# Fitting an antibody to a greasy patch with a charged rim

An exposed hydrophobic patch surrounded by charges poses a double problem. A binder has to cover the nonpolar surface, yet any charged group it buries along the way loses water and needs a new partner. The site here, on a bacterial addiction module toxin of the RelE/StbE family, is of this kind, with leucine, isoleucine and valine set among acidic and basic side chains.

Target sequence: MDKVTKALKALNEYERKVAKLILEKIIRKDFSNLDIKKLKSREDIFRIRKGKIRIIYRIDKKGEVFILTIERRSDKTYKGL

Starting antibody Fv: VH: QVQLQESGPGLVAPSQSLSITCTVSGFSLVLKIINWVRQPPGKGLEWLGMIRLFDRKSYNSALKSRLSISKDNSKSQVFLKMNSLHTDDTARYYCARTGLGAMRYWGQGTTLTVSS VL: DIVLTQSPASLSASVGETVTITCRASGNVKNYLAWYQQKQGKSPQLLVYSVSNLLDGVPSRFSGSGSGTQYSLKINSLQPEDFGSYYCQHSNSKPATFGGGTKLEIK

Here is the predicted structure of the unmutated complex.
Amino acid sequence: MDKVTKALKALNEYERKVAKLILEKIIRKDFSNLDIKKLKSREDIFRIRKGKIRIIYRIDKKGEVFILTIERRSDKTYKGL
Amino acid sequence: QVQLQESGPGLVAPSQSLSITCTVSGFSLVLKIINWVRQPPGKGLEWLGMIRLFDRKSYNSALKSRLSISKDNSKSQVFLKMNSLHTDDTARYYCARTGLGAMRYWGQGTTLTVSS
Amino acid sequence: DIVLTQSPASLSASVGETVTITCRASGNVKNYLAWYQQKQGKSPQLLVYSVSNLLDGVPSRFSGSGSGTQYSLKINSLQPEDFGSYYCQHSNSKPATFGGGTKLEIK
Repeated sequence: MDKVTKALKALNEYERKVAKLILEKIIRKDFSNLDIKKLKSREDIFRIRKGKIRIIYRIDKKGEVFILTIERRSDKTYKGL
Repeated sequence: QVQLQESGPGLVAPSQSLSITCTVSGFSLVLKIINWVRQPPGKGLEWLGMIRLFDRKSYNSALKSRLSISKDNSKSQVFLKMNSLHTDDTARYYCARTGLGAMRYWGQGTTLTVSS
Repeated sequence: DIVLTQSPASLSASVGETVTITCRASGNVKNYLAWYQQKQGKSPQLLVYSVSNLLDGVPSRFSGSGSGTQYSLKINSLQPEDFGSYYCQHSNSKPATFGGGTKLEIK
């Protein structure tokens, strides 16, 4: 089972539906209505947030999209912050 | 290296069904969009449909009732099935992977002839 | 579905000439428009994506432009290898459609 499929299974049903829609937009290069930030240390790595979901992805020089992580917002945010 | 290769029966009788396989290499089908396109002899390109992320599918509305697209990620294969063939389904059939929002990578195509 | 109307359907030109092919959409394609070249007996090849972006390796004599419902592919200083068929295509969130094609022939 690939990394993306495993990460999606760890989400609840609503979160998984939202994450899947975001992934489809990213792969199509449709960045409209997405909360996107570029990571400080890398020009080619981006973070999308939607509710409690965070997706980190990379775009290479040929325009190919690589999904790096799909996760719920930090446990630190919910436990110690 | 990204590669796509179509394979099919070559010749099929009217009213029967078509099955064409697109075998890919150099990439994983996970999170990829694969399109099917055909071209009748001497004519233009016609989009047939696509299989998107999470097995979501879209089809050419004029052909939708006869088409089925599926895939097997572990075999690196995408399948086009078409029922109730007519002689005007004679064409070269292509699979193509989306990249940069367009059909970036194309197979060589395979010819289907529908004839008695 | 969005209908793409290409013009002209065919065009004769000489090496060194500049030609323009147009693609009119029946609705706004939000700049999700691509151009493909198909040489006789070969698979289509992507030339331009997102209206004006040349794929790596495509000669700079090709250029795409347009917005809304009107789009163009311009080929400056035609070379022998540029003759063939050209197709526009949109693939926004709706089903993809191709234009009818333009056959570019040597005069």

All structures and outcomes below are computed predictions, with no experiment to confirm them. Residues are numbered sequentially along each chain, not by an antibody scheme. Binder residues carry a VH or VL label, and unlabelled ones belong to the target.

In the starting model, VH Leu53 and VH Phe54 of CDR-H2 cover the helical residues Leu8, Lys20, Leu23, Glu24 and Ile27, while VH Arg56 pairs with Glu24. In CDR-H1, VH Val30 meets Asp2 and VH Leu31 lies against Val4 and Ile67. CDR-H3 reaches a target strand, where VH Arg97 pairs with Glu64 and VH Leu100 rests on Gly63.

A script chooses the mutations, and each candidate is compared with the best design so far, called the reference.

## The rim around target Arg28 and Lys29

The first candidate, VL N92G + P95S, is a large predicted gain and becomes the reference. Neither CDR-L3 position had a steady contact, and now VL Gly92 only grazes Arg28. Elsewhere, VH Leu100 reaches Lys29, and VL Tyr32 packs against Asp30 and hydrogen-bonds to it. Adding a glycine and removing a proline may let the loop and its neighbours settle differently, though the two effects cannot be separated.

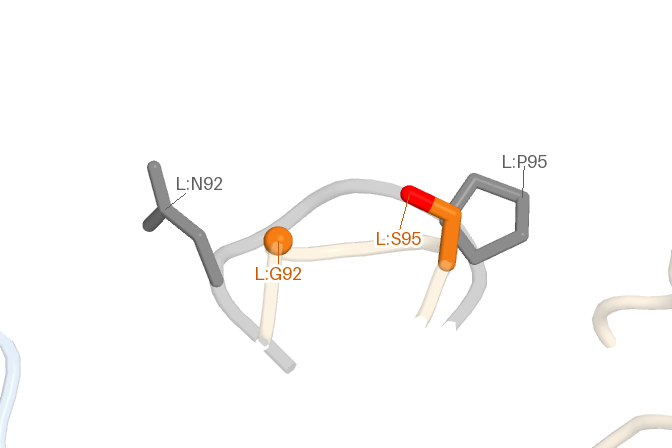
VL N92G + P95S, with old side chains gray and new ones orange; target residues, blue in other close-ups, are too distant to be drawn. The close-ups each come from a single predicted structure, whose polar contacts are dashed; only those that persist from model to model count as bonds in the text.

VH L100F + G101Q underperforms in silico. VH Phe100 keeps Gly63 but trades Lys29 for Lys62, and VH Gln101 packs against Arg28 and Lys29, bonding to the Arg28 backbone. In exchange, VH Ile33 leaves Ile27, VH Arg104 loses its hydrogen bond to the Lys62 backbone, and VL Tyr32 loses its bond to Asp30. A bulkier CDR-H3 tip seems to win local contacts at its neighbours' expense.

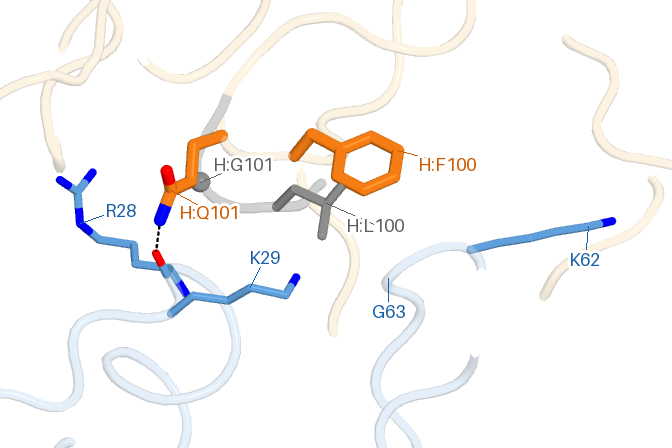
VH L100F + G101Q with target Arg28, Lys29, Lys62 and Gly63.

## The helical face and the adjoining strand

With VH L31Y + R56S + L100K + VL Y49K, the antibody is far less likely to bind, by the model. No reliable pose emerges, so only the old contacts offer clues. The mutations remove an arginine that paired with Glu24 and enlarge the leucine that touched Val4. They also put lysines at two positions that lay against Lys29, where repulsion is plausible.

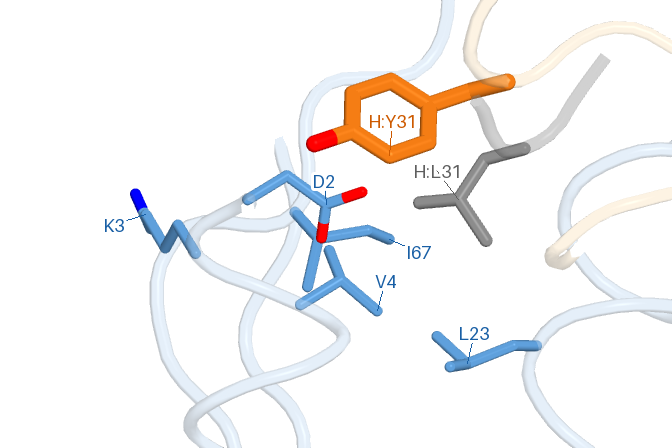
VH L31Y with target Asp2, Lys3, Val4, Leu23 and Ile67.

VH L31V + R52K + F54G + G101Y is a large predicted loss, and the model again cannot place the antibody with confidence. Glycine deletes the ring that covered Leu8, Lys20 and Leu23, which makes it a natural suspect. However, the candidate also alters the packing on Val4, the salt bridge from VH Arg52 to Glu24, and the small residue beside Arg28 and Lys29.

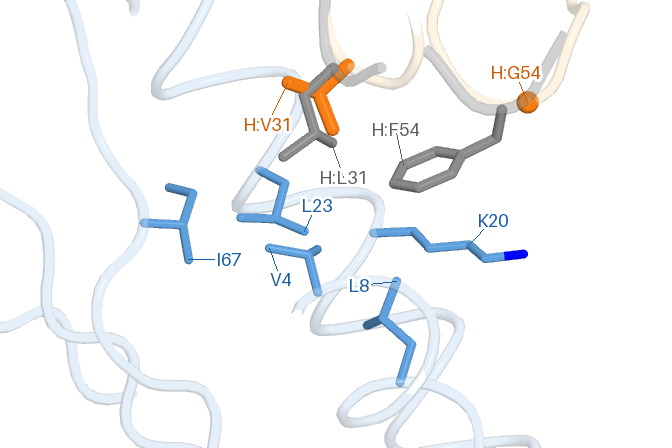
VH L31V + F54G laid onto the reference pose, with target Val4, Leu8, Lys20, Leu23 and Ile67.

VH K32R + VL S93P gives a better predicted binder, and both mutations are carried forward. Where VH Lys32 only brushed Glu64, the longer arginine donates a hydrogen bond to the Val65 backbone. VL Pro93 sets its ring against Arg28, which serine hardly reached. VH Leu31 also picks up Ile67, and VL Tyr32 shifts from Asp30 to Arg28, suggesting that its hydrogen bond was dispensable. Either mutation could be responsible.

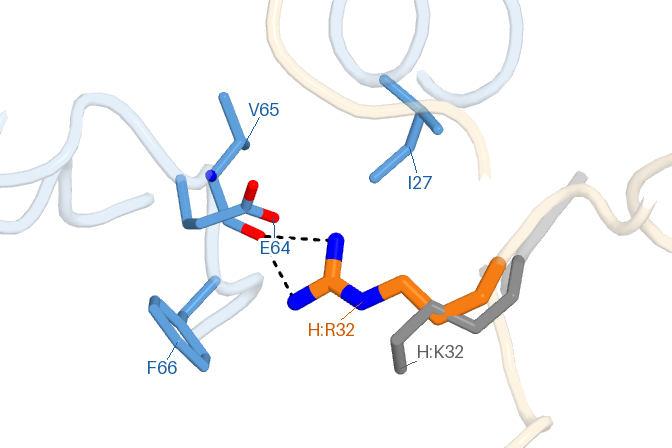
VH K32R with target Ile27, Glu64, Val65 and Phe66.

## Target Glu24, Glu64 and the neighbouring loop

VH L100P + G101S brings a predicted loss. VH Pro100 touches Lys29 as well as Gly63, while VH Ser101 skims only Arg28, and VH Ile33 comes off Ile27. These modest changes explain little, although both mutations restrict the backbone and might disfavor the bound shape of CDR-H3.

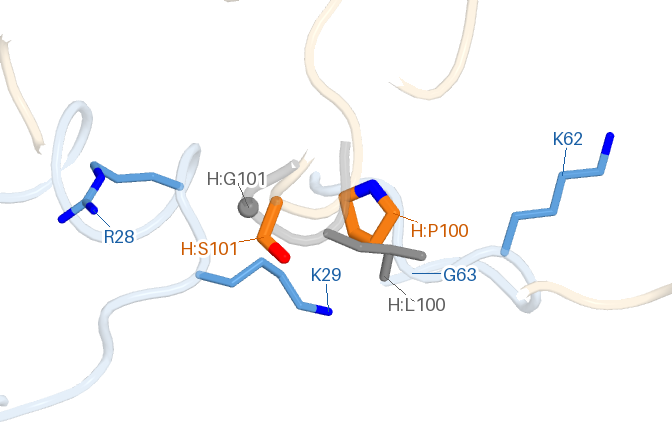
VH L100P + G101S with target Arg28, Lys29, Lys62 and Gly63.

VH R52G + R97Q underperforms by a wide margin in silico. The arginines formed salt bridges with Glu24 and Glu64 respectively, and neither neutral replacement holds a contact. VH Arg32 also loses Val65, and VL Tyr32 and VL Pro93 leave Arg28, the tyrosine returning to Asp30. Charge pairing probably helps hold the whole pose, but this result cannot say which arginine matters more.

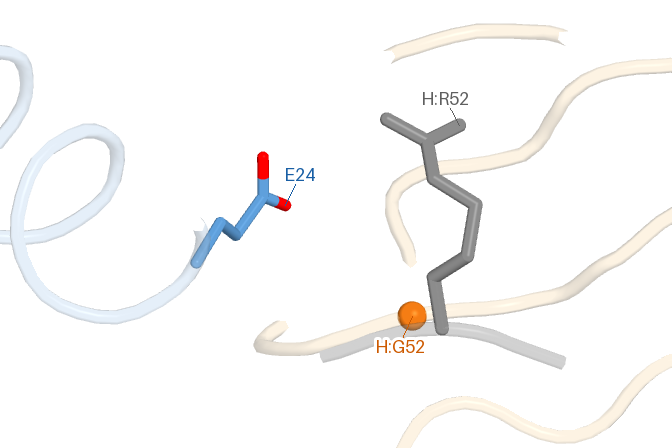
VH R52G with target Glu24.

VH I34V + M103I + VL Y32F + K94Y outperforms the reference in silico and replaces it. Of the four positions, only VL 32 touches the target: without its hydroxyl, the ring moves from Arg28 onto Lys29 and Asp30. VH Ile33 meanwhile gains Arg28. The other three mutations could be adjusting how the loops are supported, so the phenylalanine cannot take sole credit.

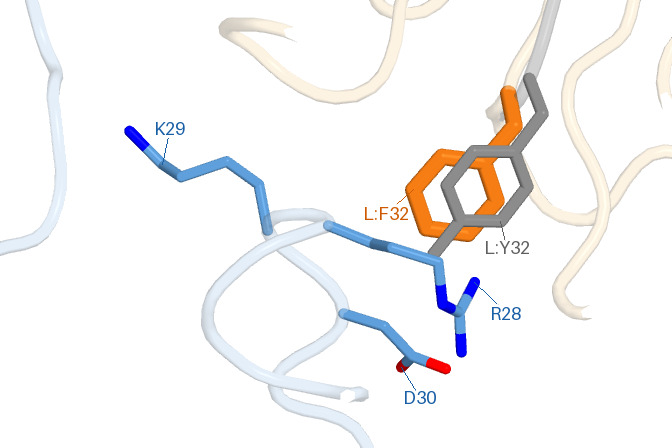
VL Y32F with target Arg28, Lys29 and Asp30.

## The hydrophobic patch and its acidic flanks

VH L31P + F54I + VL F32Y + P93V is a poorer predicted binder. VH Pro31 touches Ile27 in place of Val4 and Ile67, and VH Ile54 keeps Leu8 and Lys20 but misses Leu23 and Glu24. VH Leu53 loses Ile27 too. On the rim, VL Val93 loosens from Arg28 as VL Tyr32 moves onto it. VH Val30 takes over Val4 and VH Arg32 pairs with Glu64, but these apparently do not make up for thinner coverage of the patch.

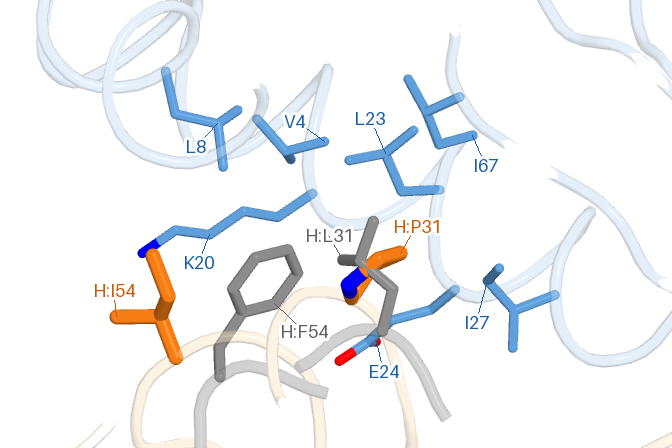
VH F54I + L31P with target Val4, Leu8, Lys20, Leu23, Glu24, Ile27 and Ile67.

For VH V30P + R52N + F54A + G99A, the predicted loss is large. VH Ala54 reaches only Lys20, and VH Asn52 still touches Glu24 but cannot pair with its charge. VH Arg104 lets go of Lys62 and Glu64, though VH Arg32 picks up the latter. VH positions 30 and 99 had only glancing contacts, so the CDR-H2 mutations are the likelier cause.

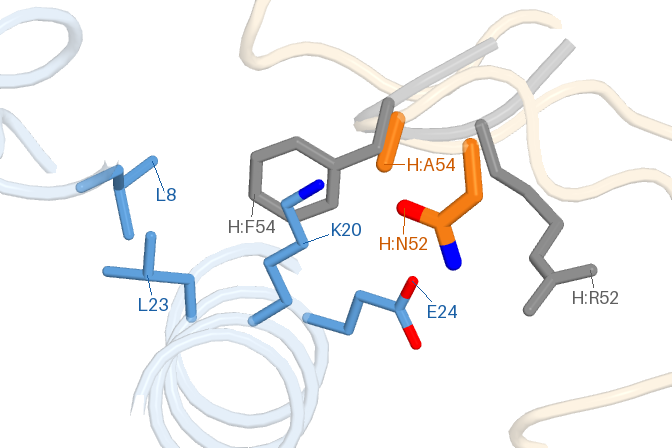
VH F54A + R52N with target Leu8, Lys20, Leu23 and Glu24.

VH R56L + R97E leaves the antibody less likely to bind, by the model. VH Leu56 merely grazes Glu24, and VH Glu97 puts a negative charge where Glu64 had a positive partner. VH Arg32 turns from the Val65 backbone to Glu64, perhaps compensating in part. As with R52G + R97Q, both target glutamates lose their original partners from the mutated positions at once, so the blame cannot be divided.

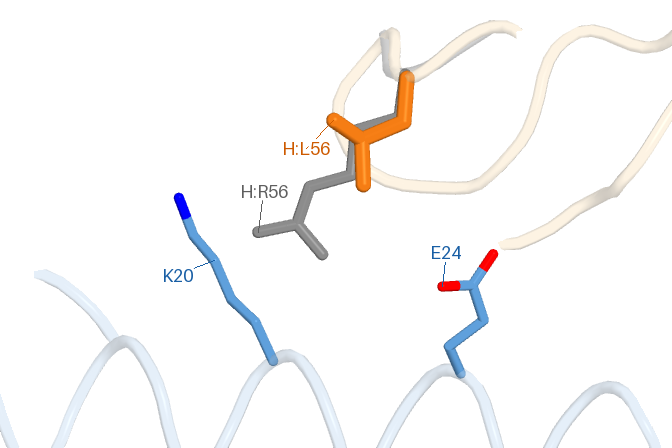
VH R56L with target Lys20 and Glu24.

VH F54G + L100F + VL G92R + P93E makes a much poorer predicted binder. VH Gly54 offers the helices nothing, while VH Phe100 again leans on Lys62 and VH Arg104 again loses its bond there. VL Arg92 finds no partner, and VL Glu93 scarcely meets Arg28 despite their opposite charges. New packing from VL Tyr94 on Glu24 and Arg28 does not rescue the candidate.

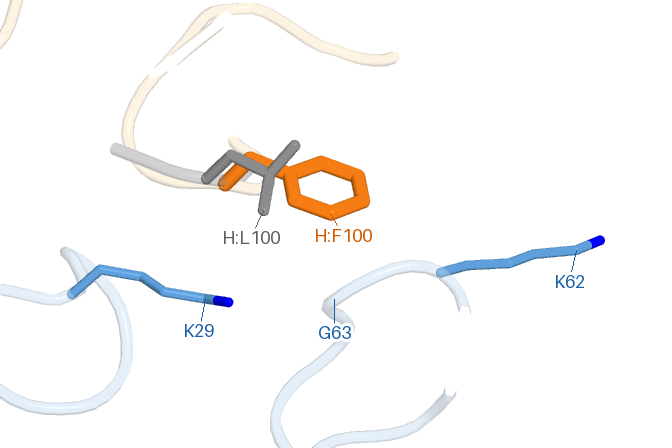
VH L100F with target Lys29, Lys62 and Gly63.

## The heavy-chain loops across the site

VH R32N + G99D is a large predicted loss. The shorter VH Asn32 gives up the Val65 backbone bond. VH Asp99 forms a salt bridge with Lys29 but also sits near Glu64, so repulsion may offset the attraction. Packing suffers too, with VH Ile33 leaving Ile27 and Arg28, and VH Phe54 leaving Glu24.

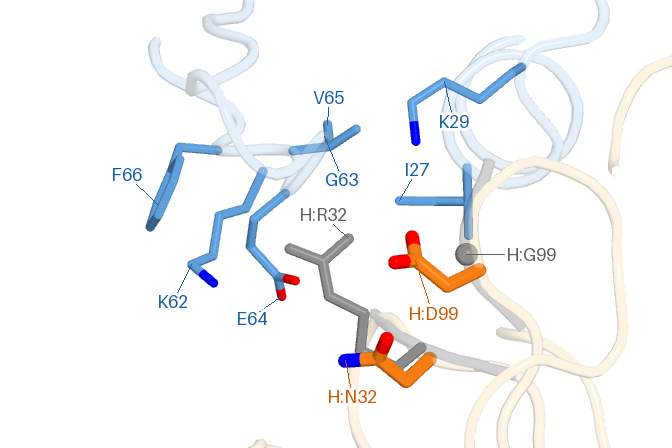
VH G99D + R32N with target residues including Lys29, Glu64 and Val65.

VH L53Q + F54R + L100W + G101K is far less likely to bind, by the model, and yields no dependable pose. Polar and charged groups replace the pair that covered Leu8, Leu23 and Ile27, and burying them there would be costly. The CDR-H3 tip also gains bulk and a positive charge beside Arg28 and Lys29, which may add to the problem.

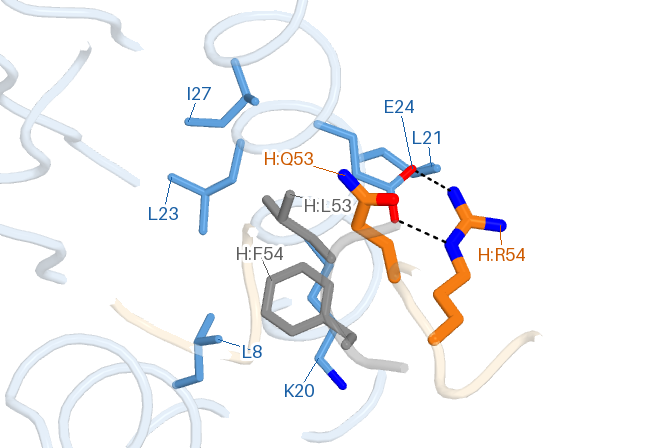
VH F54R + L53Q with target Leu8, Lys20, Leu21, Leu23, Glu24 and Ile27.

VH R32V + F54T + G101E + VL P93Y underperforms severely in silico, with a pose too uncertain to read. Valine's side chain cannot bond to Val65, threonine is much smaller than the ring it replaces, and two compact residues near Arg28 grow larger. Any of these could contribute.

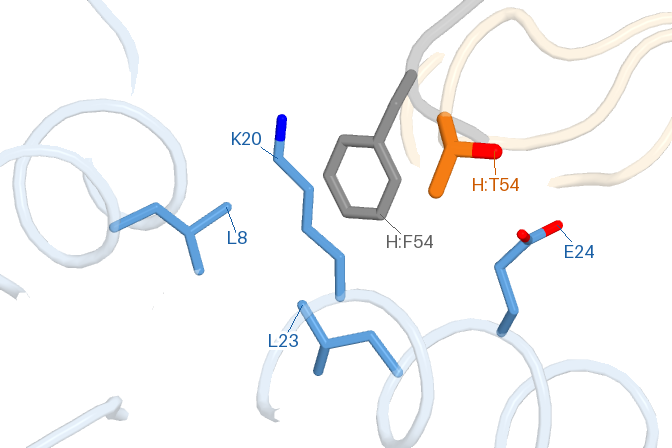
VH F54T laid onto the reference pose, with target Leu8, Lys20, Leu23 and Glu24.

VH R56T + G99R + L100D + VL G92E is a far poorer predicted binder. VH Arg99 pairs with Glu64 and takes over the Lys62 backbone bond from VH Arg104, and VH Asp100 pairs with Lys29. Yet VH Arg99 also lies near the like charge of Lys29, and VL Glu92 makes no steady contact. Glu24 is no longer bridged from VH position 52 or 56, and the new pairs around CDR-H3 seem a poor exchange for that.

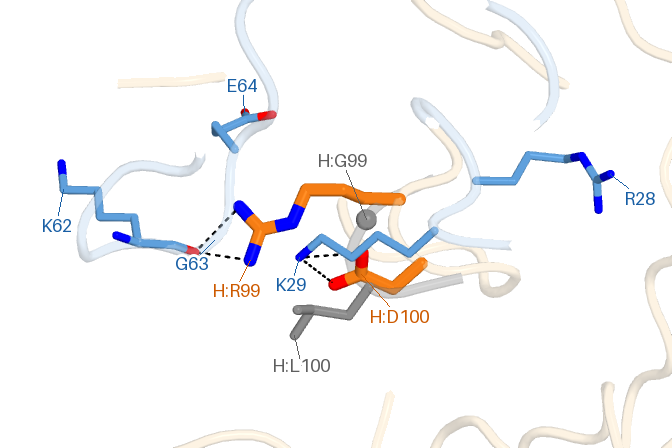
VH G99R + L100D with target Arg28, Lys29, Lys62, Gly63 and Glu64.

VH I33V + R56H performs about level with the reference in silico and is not kept. VH Val33 only skims Ile27, where isoleucine packed against Ile27 and Arg28, and VH His56 replaces the salt bridge to Glu24 with a hydrogen bond. Both positions appear to have some latitude, at least while VH Arg52 is present.

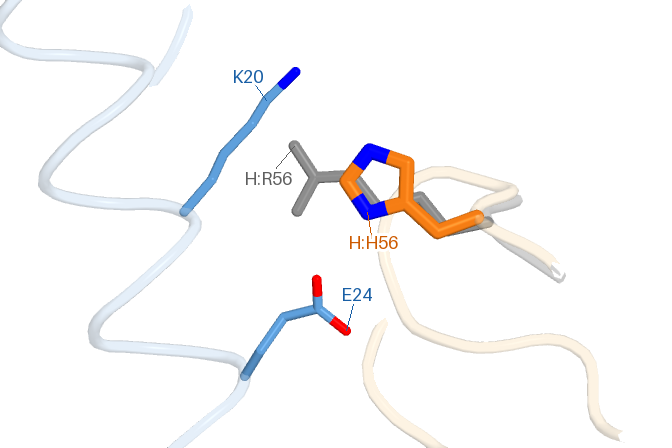
VH R56H with target Lys20 and Glu24.

## The whole interface

The best design overall combines VH K32R + I34V + M103I with VL Y32F + N92G + S93P + K94Y + P95S. It is a far better predicted binder than the start, and its interface is modelled with confidence.

Final sequence: VH: QVQLQESGPGLVAPSQSLSITCTVSGFSLVLRIVNWVRQPPGKGLEWLGMIRLFDRKSYNSALKSRLSISKDNSKSQVFLKMNSLHTDDTARYYCARTGLGAIRYWGQGTTLTVSS VL: DIVLTQSPASLSASVGETVTITCRASGNVKNFLAWYQQKQGKSPQLLVYSVSNLLDGVPSRFSGSGSGTQYSLKINSLQPEDFGSYYCQHSGPYSATFGGGTKLEIK

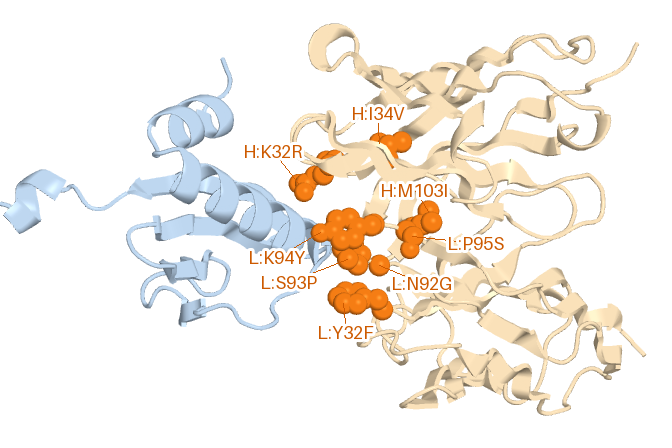
The final complex, with the target pale blue, the binder pale orange and side chains that differ from the start as orange spheres.

The predictions favor broad hydrophobic cover of the patch: VH Phe54 across Leu8, Lys20 and Leu23, VH Leu53 on Leu23 and Ile27, and VH Leu31 on Val4 and Ile67. Every candidate that replaces VH Phe54 fares worse, although none changes it alone.

Around the patch, they favor positive charges and hydrogen-bond donors. Glu24 takes VH Arg52 and VH Arg56, with histidine apparently tolerated at the latter. Glu64 takes VH Arg97, VH Arg104 and VH Tyr105, and the Val65 backbone takes VH Arg32. Along Arg28, Lys29 and Asp30, the preferred design relies on nonpolar packing from VL Pro93, VL Phe32 and, less critically, VH Ile33. At the CDR-H3 tip, it keeps VH Leu100 on Gly63, flanked by glycines.

Since the mutations always come in groups, the warnings are patterns and not single-residue proofs. The predictions argue against small or polar residues over the patch, against stripping the target glutamates of their partners, and against adding bulk, rigidity or charge at VH 99 to 101, where a side chain attracted to either Lys29 or Glu64 can end up close to the other.